A binder at this site had to satisfy two kinds of surface at once: a strand edge offering backbone hydrogen bonds amid side chains of both charges, and a neighbouring helical face that mixed polar groups with a tryptophan. The target was a DUF1059 domain-containing protein from Bradyrhizobium, and the binder was an antibody Fv. Every structure and binding effect here came from prediction, so treat them as plausible estimates rather than measurements.

Target sequence: MPSFDVRFIKTVCDDTGHEHRACQAAFKVDAVSLSSAAQLAEADFCRQKGVRDWTIFADSMELRTPPALPSAWGG

Starting Fv: VH: QVQLVQSGAEVKKPGSSVKVSCKASGGSLSSYGYSWVRQAPGQGLEWMGGINTEFGTTNYAQKFQGRVTITADESTSTAYMELSSLRSEDTAVYYCARSNVVLESGVGPFYVWGQGTLVTVSS VL: AIRMTQSPSSVSASVGDRVTITCRASQGIDIALAWYQQKPGRAPKLLISTASLLRSGVPSRFSGGGSGRGFTLTISSLQLEDFATYYCQQVLDDPTTFGQGTKVEIK

Residues were numbered sequentially along each chain, not by an antibody scheme. In the starting design, the first lead, CDR-H3 paired with the target strand at Met61 and Leu63, while VL met the helical face around target Gln39, Glu42 and Asp53.

## Variant 1: VL D30N

VL D30N produced essentially unaltered predicted binding. This CDR-L1 residue only grazed target Gln39, whether as aspartate or asparagine, so its charge probably mattered little. The change was not kept.

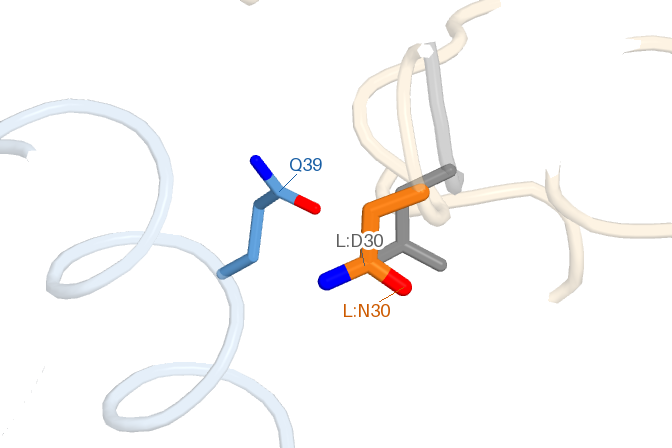
VL D30N beside target Gln39, with the old side chain gray, the new one orange and the target blue. The close-ups each come from a single predicted structure, whose polar contacts are dashed; a bond that most other predictions lack is treated as absent in the text.

## Variant 2: VL A32P

Next came VL A32P, and modelled binding was about the same. In CDR-L1, Ala32 had rested against target Gln39 and hydrogen-bonded to it through the backbone. Proline, which has no amide hydrogen, lost that bond but touched both Ser35 and Gln39. Gains and losses here and elsewhere apparently cancelled, and alanine stayed.

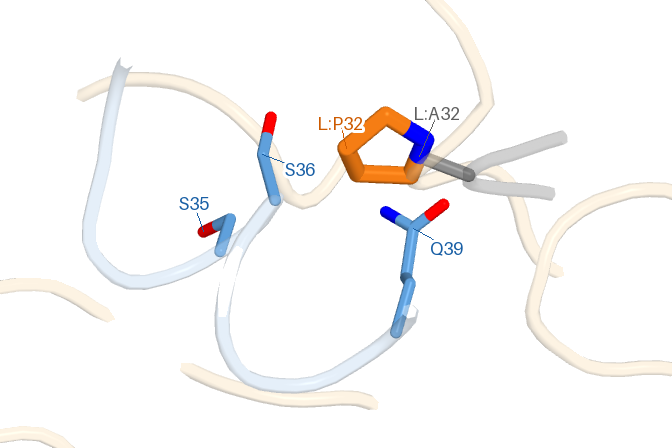
VL A32P with target Ser35, Ser36 and Gln39.

## Variant 3: VH L103I, VH V107A, VL L92Y

With VH L103I, VH V107A and VL L92Y, the binder was predicted to be looser than the current lead. VH Leu103 had lain against target Leu63, while the other two residues had made little steady contact. The variant could not be placed reliably, so neither a contact nor a single change could be blamed. All three were dropped.

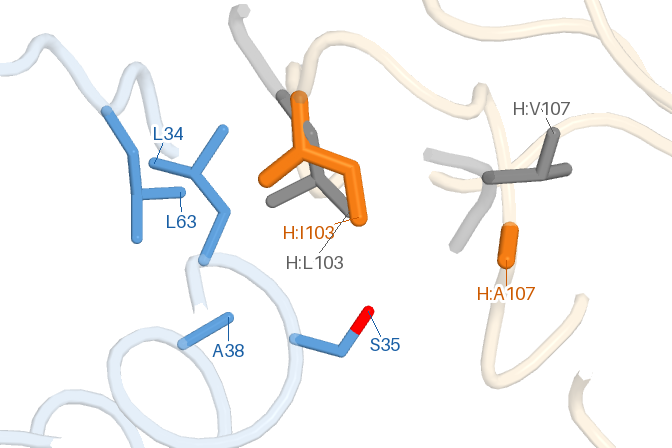
VH L103I and V107A with target Leu34, Ser35, Ala38 and Leu63.

## Variant 4: VL L92V

The change was VL L92V, and the computed outcome was no real difference. Leucine in CDR-L3 had brushed target Ser33, Ser35, Ser36 and Gln39, and the shorter valine still reached the serines. A hydrogen bond from VH Glu104 to target Thr65 also disappeared without evident cost. Leucine was retained.

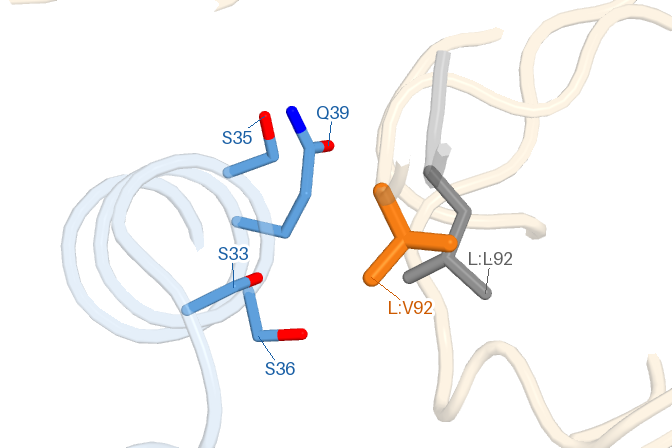
VL L92V near target Ser33, Ser35, Ser36 and Gln39.

## Variant 5: VH Y32F

With VH Y32F, the target was expected to be held about equally tightly. Either ring in CDR-H1 sat against target Ser60, suggesting that the hydroxyl added little. The starting design remained the current lead.

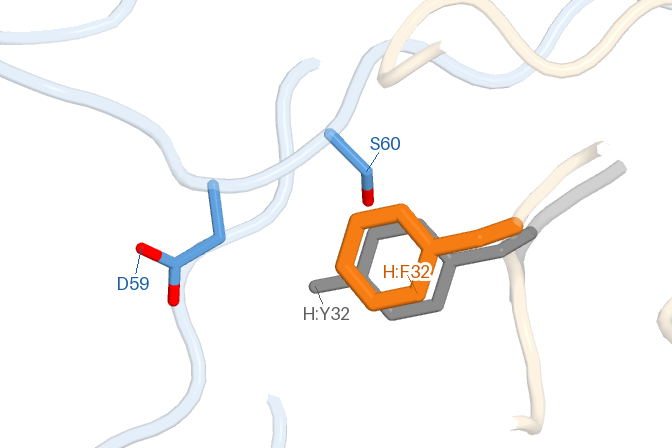
VH Y32F with target Asp59 and Ser60.

## Variant 6: VH G108V

VH G108V produced much tighter predicted binding. Neither residue at this CDR-H3 position made steady contact with the target, but nearby VH Leu103 now reached target Ser35. The backbone of VH Val107 hydrogen-bonded to that serine in place of VL Val91, and VL Ser56 gained a bond to target Asp53. Valine allows fewer backbone conformations than glycine, so it may have steadied a useful loop shape. This became the current lead.

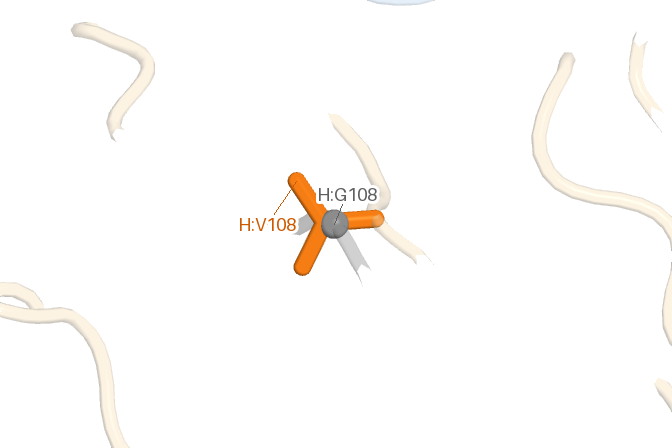
VH G108V, with no target residue near enough to draw.

## Variant 7: VH E54K, VL I31H, VL R55K

Here VH E54K, VL I31H and VL R55K were examined together, and modelled binding was enhanced. In CDR-H2, Glu54 had no steady contact in the current lead, whereas lysine formed a salt bridge with target Glu62, despite lying near Arg7. In CDR-L2, Arg55 had only skimmed target Asp53 and Thr55, whereas lysine bridged Glu42 and Asp53. VL His31 traded packing against target Gln39 for a backbone hydrogen bond, while VL Ala32 and Thr50 each lost a contact with that glutamine.

Better charge pairing was a plausible explanation, though no change was isolated. All three were carried into the new lead.

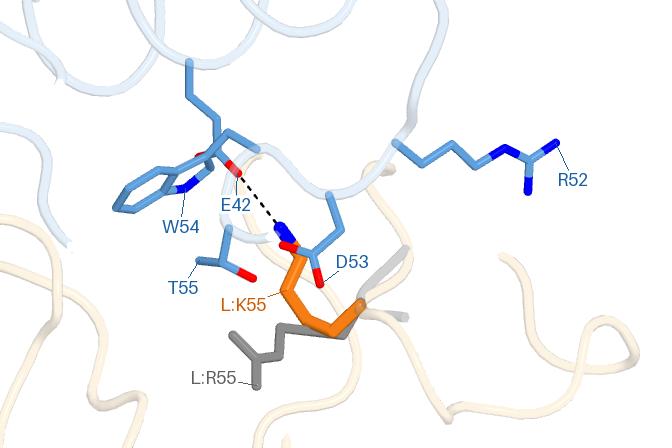
VL R55K among target Glu42, Arg52, Asp53, Trp54 and Thr55.

## Variant 8: VH Y111A

VH Y111A came out far looser than the current lead in the prediction. This CDR-H3 tyrosine had covered target Trp54 and Thr55 and hydrogen-bonded to Trp54, and alanine kept none of that. VH Asn100 also lost its bond to the target Asp59 backbone, so the ring probably supported its surroundings too. Tyrosine stayed.

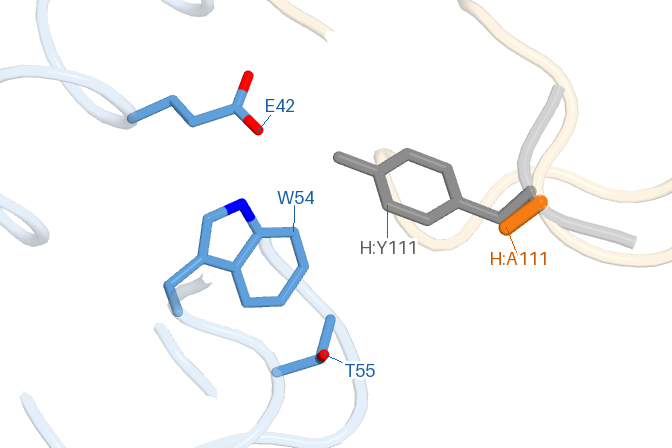
VH Y111A with target Glu42, Trp54 and Thr55.

## Variant 9: VL K55R, V91T, L92S

The changes were VL K55R, V91T and L92S, and the computed outcome was a steep decline. Arginine kept the salt bridge to target Asp53 and bonded to Thr55, but lost Glu42. In CDR-L3, Thr91 gained a backbone hydrogen bond to target Ser35, while Ser92 gave up leucine's packing against Ser36. The new bonds apparently failed to repay the losses, though the blame could not be divided. None was kept.

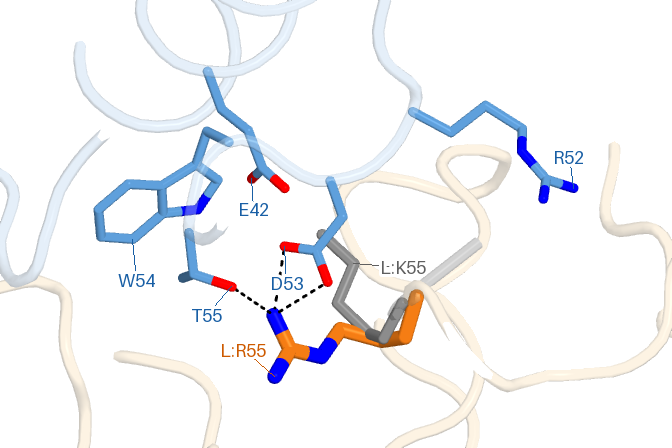
VL K55R among target Glu42, Arg52, Asp53, Trp54 and Thr55.

## Variant 10: VH N100L

With VH N100L, the target was expected to be held more weakly. Leucine preserved this CDR-H3 position's contact with target Trp54 and its main-chain pairing with Met61, but a hydrocarbon could not replace asparagine's hydrogen bond to the Asp59 backbone. Farther along, VH Glu104 lost its pairing with target Leu63. Asparagine, which probably helped align the loop, was retained.

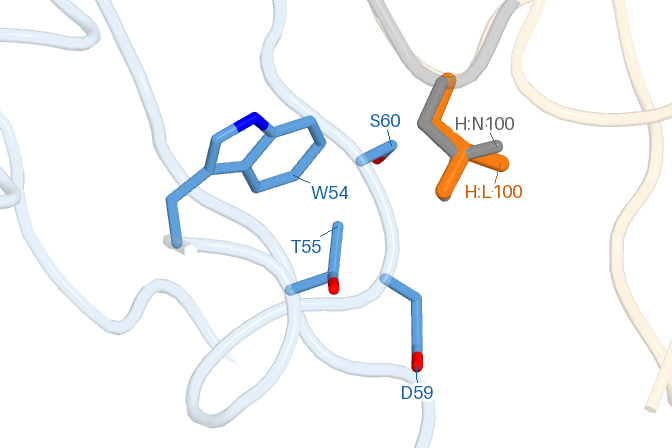
VH N100L with target Trp54, Thr55, Asp59 and Ser60.

## Variant 11: VH S105R

VH S105R produced weaker predicted binding. Serine in CDR-H3 had just grazed target Leu34, and arginine merely added a glancing touch on Thr65, which did not explain the decline. The cost may have been indirect, since VH Leu103 came away from target Ser35 and VL Leu53 from target Arg52. The change was discarded.

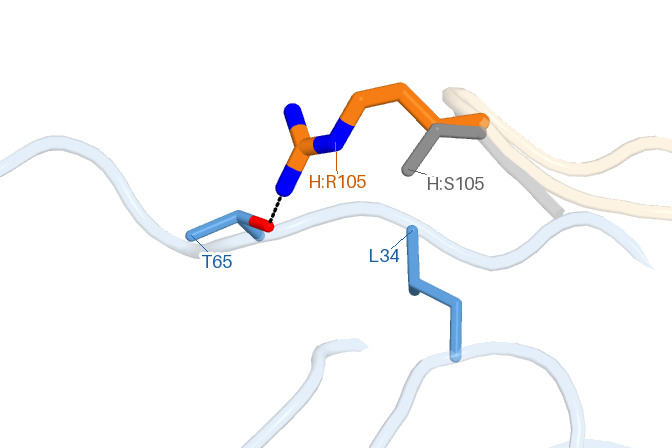
VH S105R near target Leu34 and Thr65.

## Variant 12: VH F55L

When VH F55L was examined, modelled binding was greatly diminished. The CDR-H2 phenylalanine had lain against target Arg64, while leucine found no steady partner. The salt bridge from VH Lys54 to target Glu62 also went, as did bonds from VH Asn100 and Glu104 to the strand's backbone. A flat aromatic face probably suited arginine better than a branched chain did, and phenylalanine stayed.

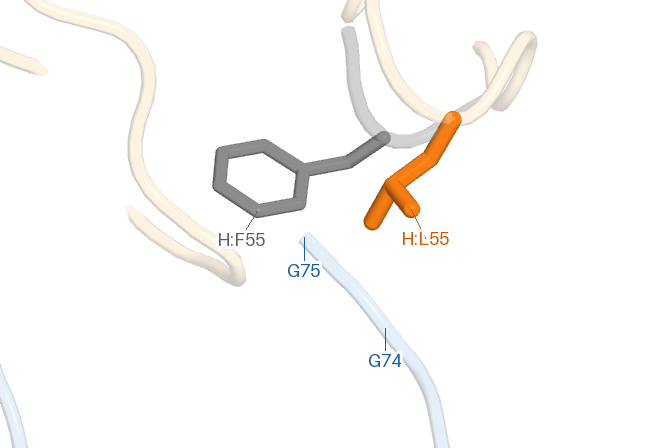
VH F55L, with the old binder overlaid on the new pose and target Gly74 and Gly75 drawn.

## Variant 13: VH Y32N, VH N100L, VL L92S

Combining VH Y32N, VH N100L and VL L92S gave a binder predicted to be far looser than the current lead. The original residues had engaged the target at Ser60, at Trp54, Asp59 and Met61, and at Ser36, respectively. No trustworthy pose emerged for comparison. N100L had already been unfavorable alone, and the larger drop suggested a further cost from one or both companions. The set was dropped.

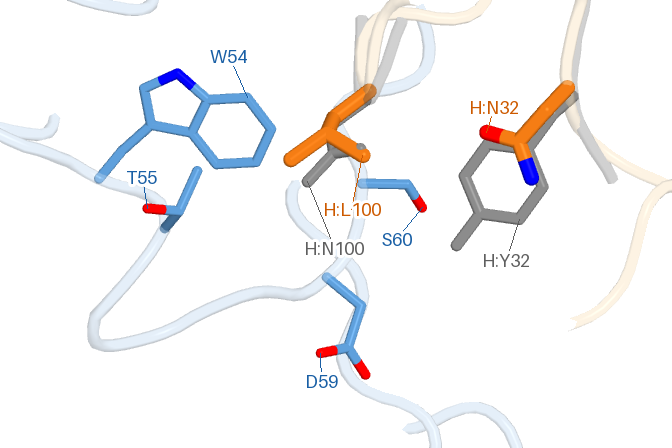
VH N100L and Y32N with target Trp54, Thr55, Asp59 and Ser60.

## Variant 14: VH E104Y

The change was VH E104Y, and computed binding fell sharply. This CDR-H3 glutamate had paired with the target Leu63 backbone, lain along Arg64 and hydrogen-bonded to Thr65. The variant's placement was uncertain, but a bulky neutral ring was plausibly a poor substitute for a flexible carboxylate beside arginine and threonine. Glutamate was kept.

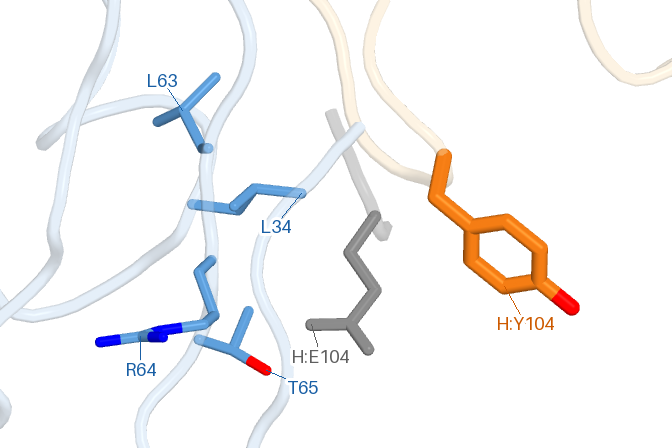
VH E104Y with target Leu34, Leu63, Arg64 and Thr65.

## Variant 15: VH V101G

With VH V101G, the expected hold on the target was much weaker. Valine had rested on target Met61 within the paired stretch of CDR-H3, and glycine yielded no reliable complex. Losing both a hydrophobic contact and valine's preference for an extended backbone could have accounted for that. The current lead stood.

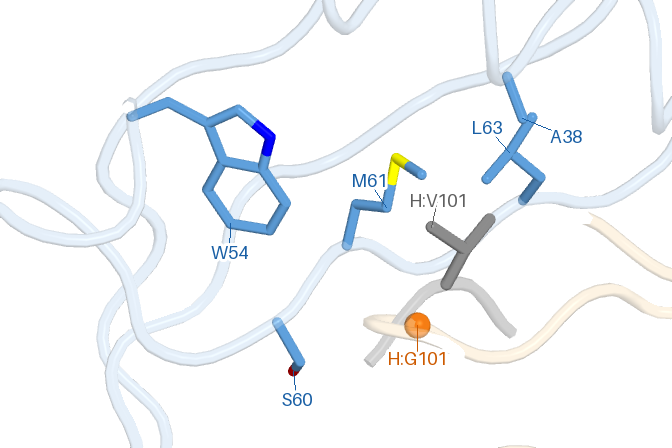
VH V101G with target Ala38, Trp54, Ser60, Met61 and Leu63.

## Variant 16: VH V107I

VH V107I produced far weaker predicted binding. Valine in CDR-H3 had bonded to target Ser35 through its backbone, which isoleucine could in principle also do, so the contacts left the result unexplained. The extra methyl may have crowded the loop, but there was no dependable pose to check. Valine stayed.

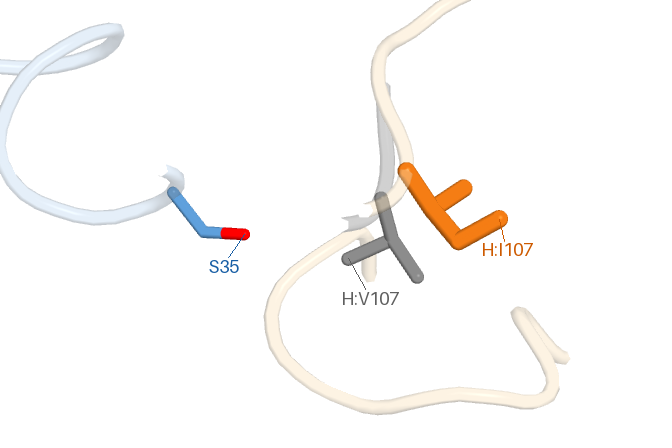
VH V107I beside target Ser35.

## What the predictions favored

The best design overall was variant 7, which carried VH E54K and G108V with VL I31H and R55K, and was predicted to bind far better than the start.

Final Fv: VH: QVQLVQSGAEVKKPGSSVKVSCKASGGSLSSYGYSWVRQAPGQGLEWMGGINTKFGTTNYAQKFQGRVTITADESTSTAYMELSSLRSEDTAVYYCARSNVVLESGVVPFYVWGQGTLVTVSS VL: AIRMTQSPSSVSASVGDRVTITCRASQGIDHALAWYQQKPGRAPKLLISTASLLKSGVPSRFSGGGSGRGFTLTISSLQLEDFATYYCQQVLDDPTTFGQGTKVEIK

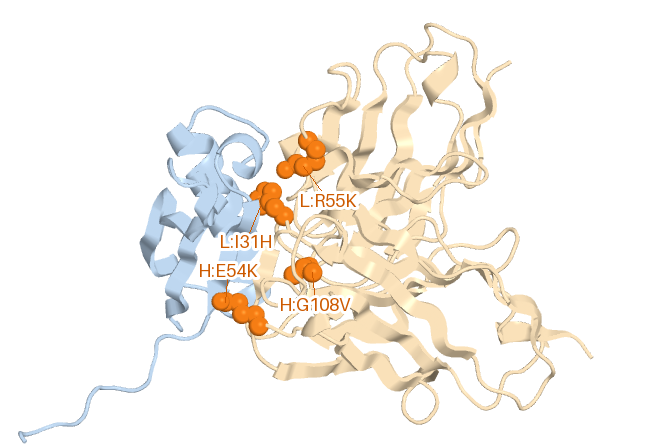
The final complex, with the target pale blue, the binder pale orange and side chains that differ from the start as orange spheres.

The predictions favored a CDR-H3 running along the target strand, with side chains matched to each part of it. VH Asn100 supplied a polar amide for the Asp59 backbone, VH Val101 and Leu103 hydrophobic cover for Met61 and Leu63, and VH Glu104 a hydrogen-bonding partner for Thr65. Valine was preferred over glycine at VH 108, probably for loop shape. Aromatic rings were favored on either side, with VH Tyr111 on target Trp54 and VH Phe55 on target Arg64. Lysines at VH 54 and VL 55 suited target Glu62 and the Glu42/Asp53 pair, respectively, although their benefit was seen only together with VL His31.

VL D30N, A32P and L92V and VH Y32F were tolerated in the starting design without helping. The predictions argued against removing the flanking aromatics, replacing the polar side chains at VH 100 and 104 with greasy or bulky ones, stripping VH 101 to glycine or putting arginine at VH 105. Even a conservative enlargement in CDR-H3, as at VH 107, was strongly disfavored.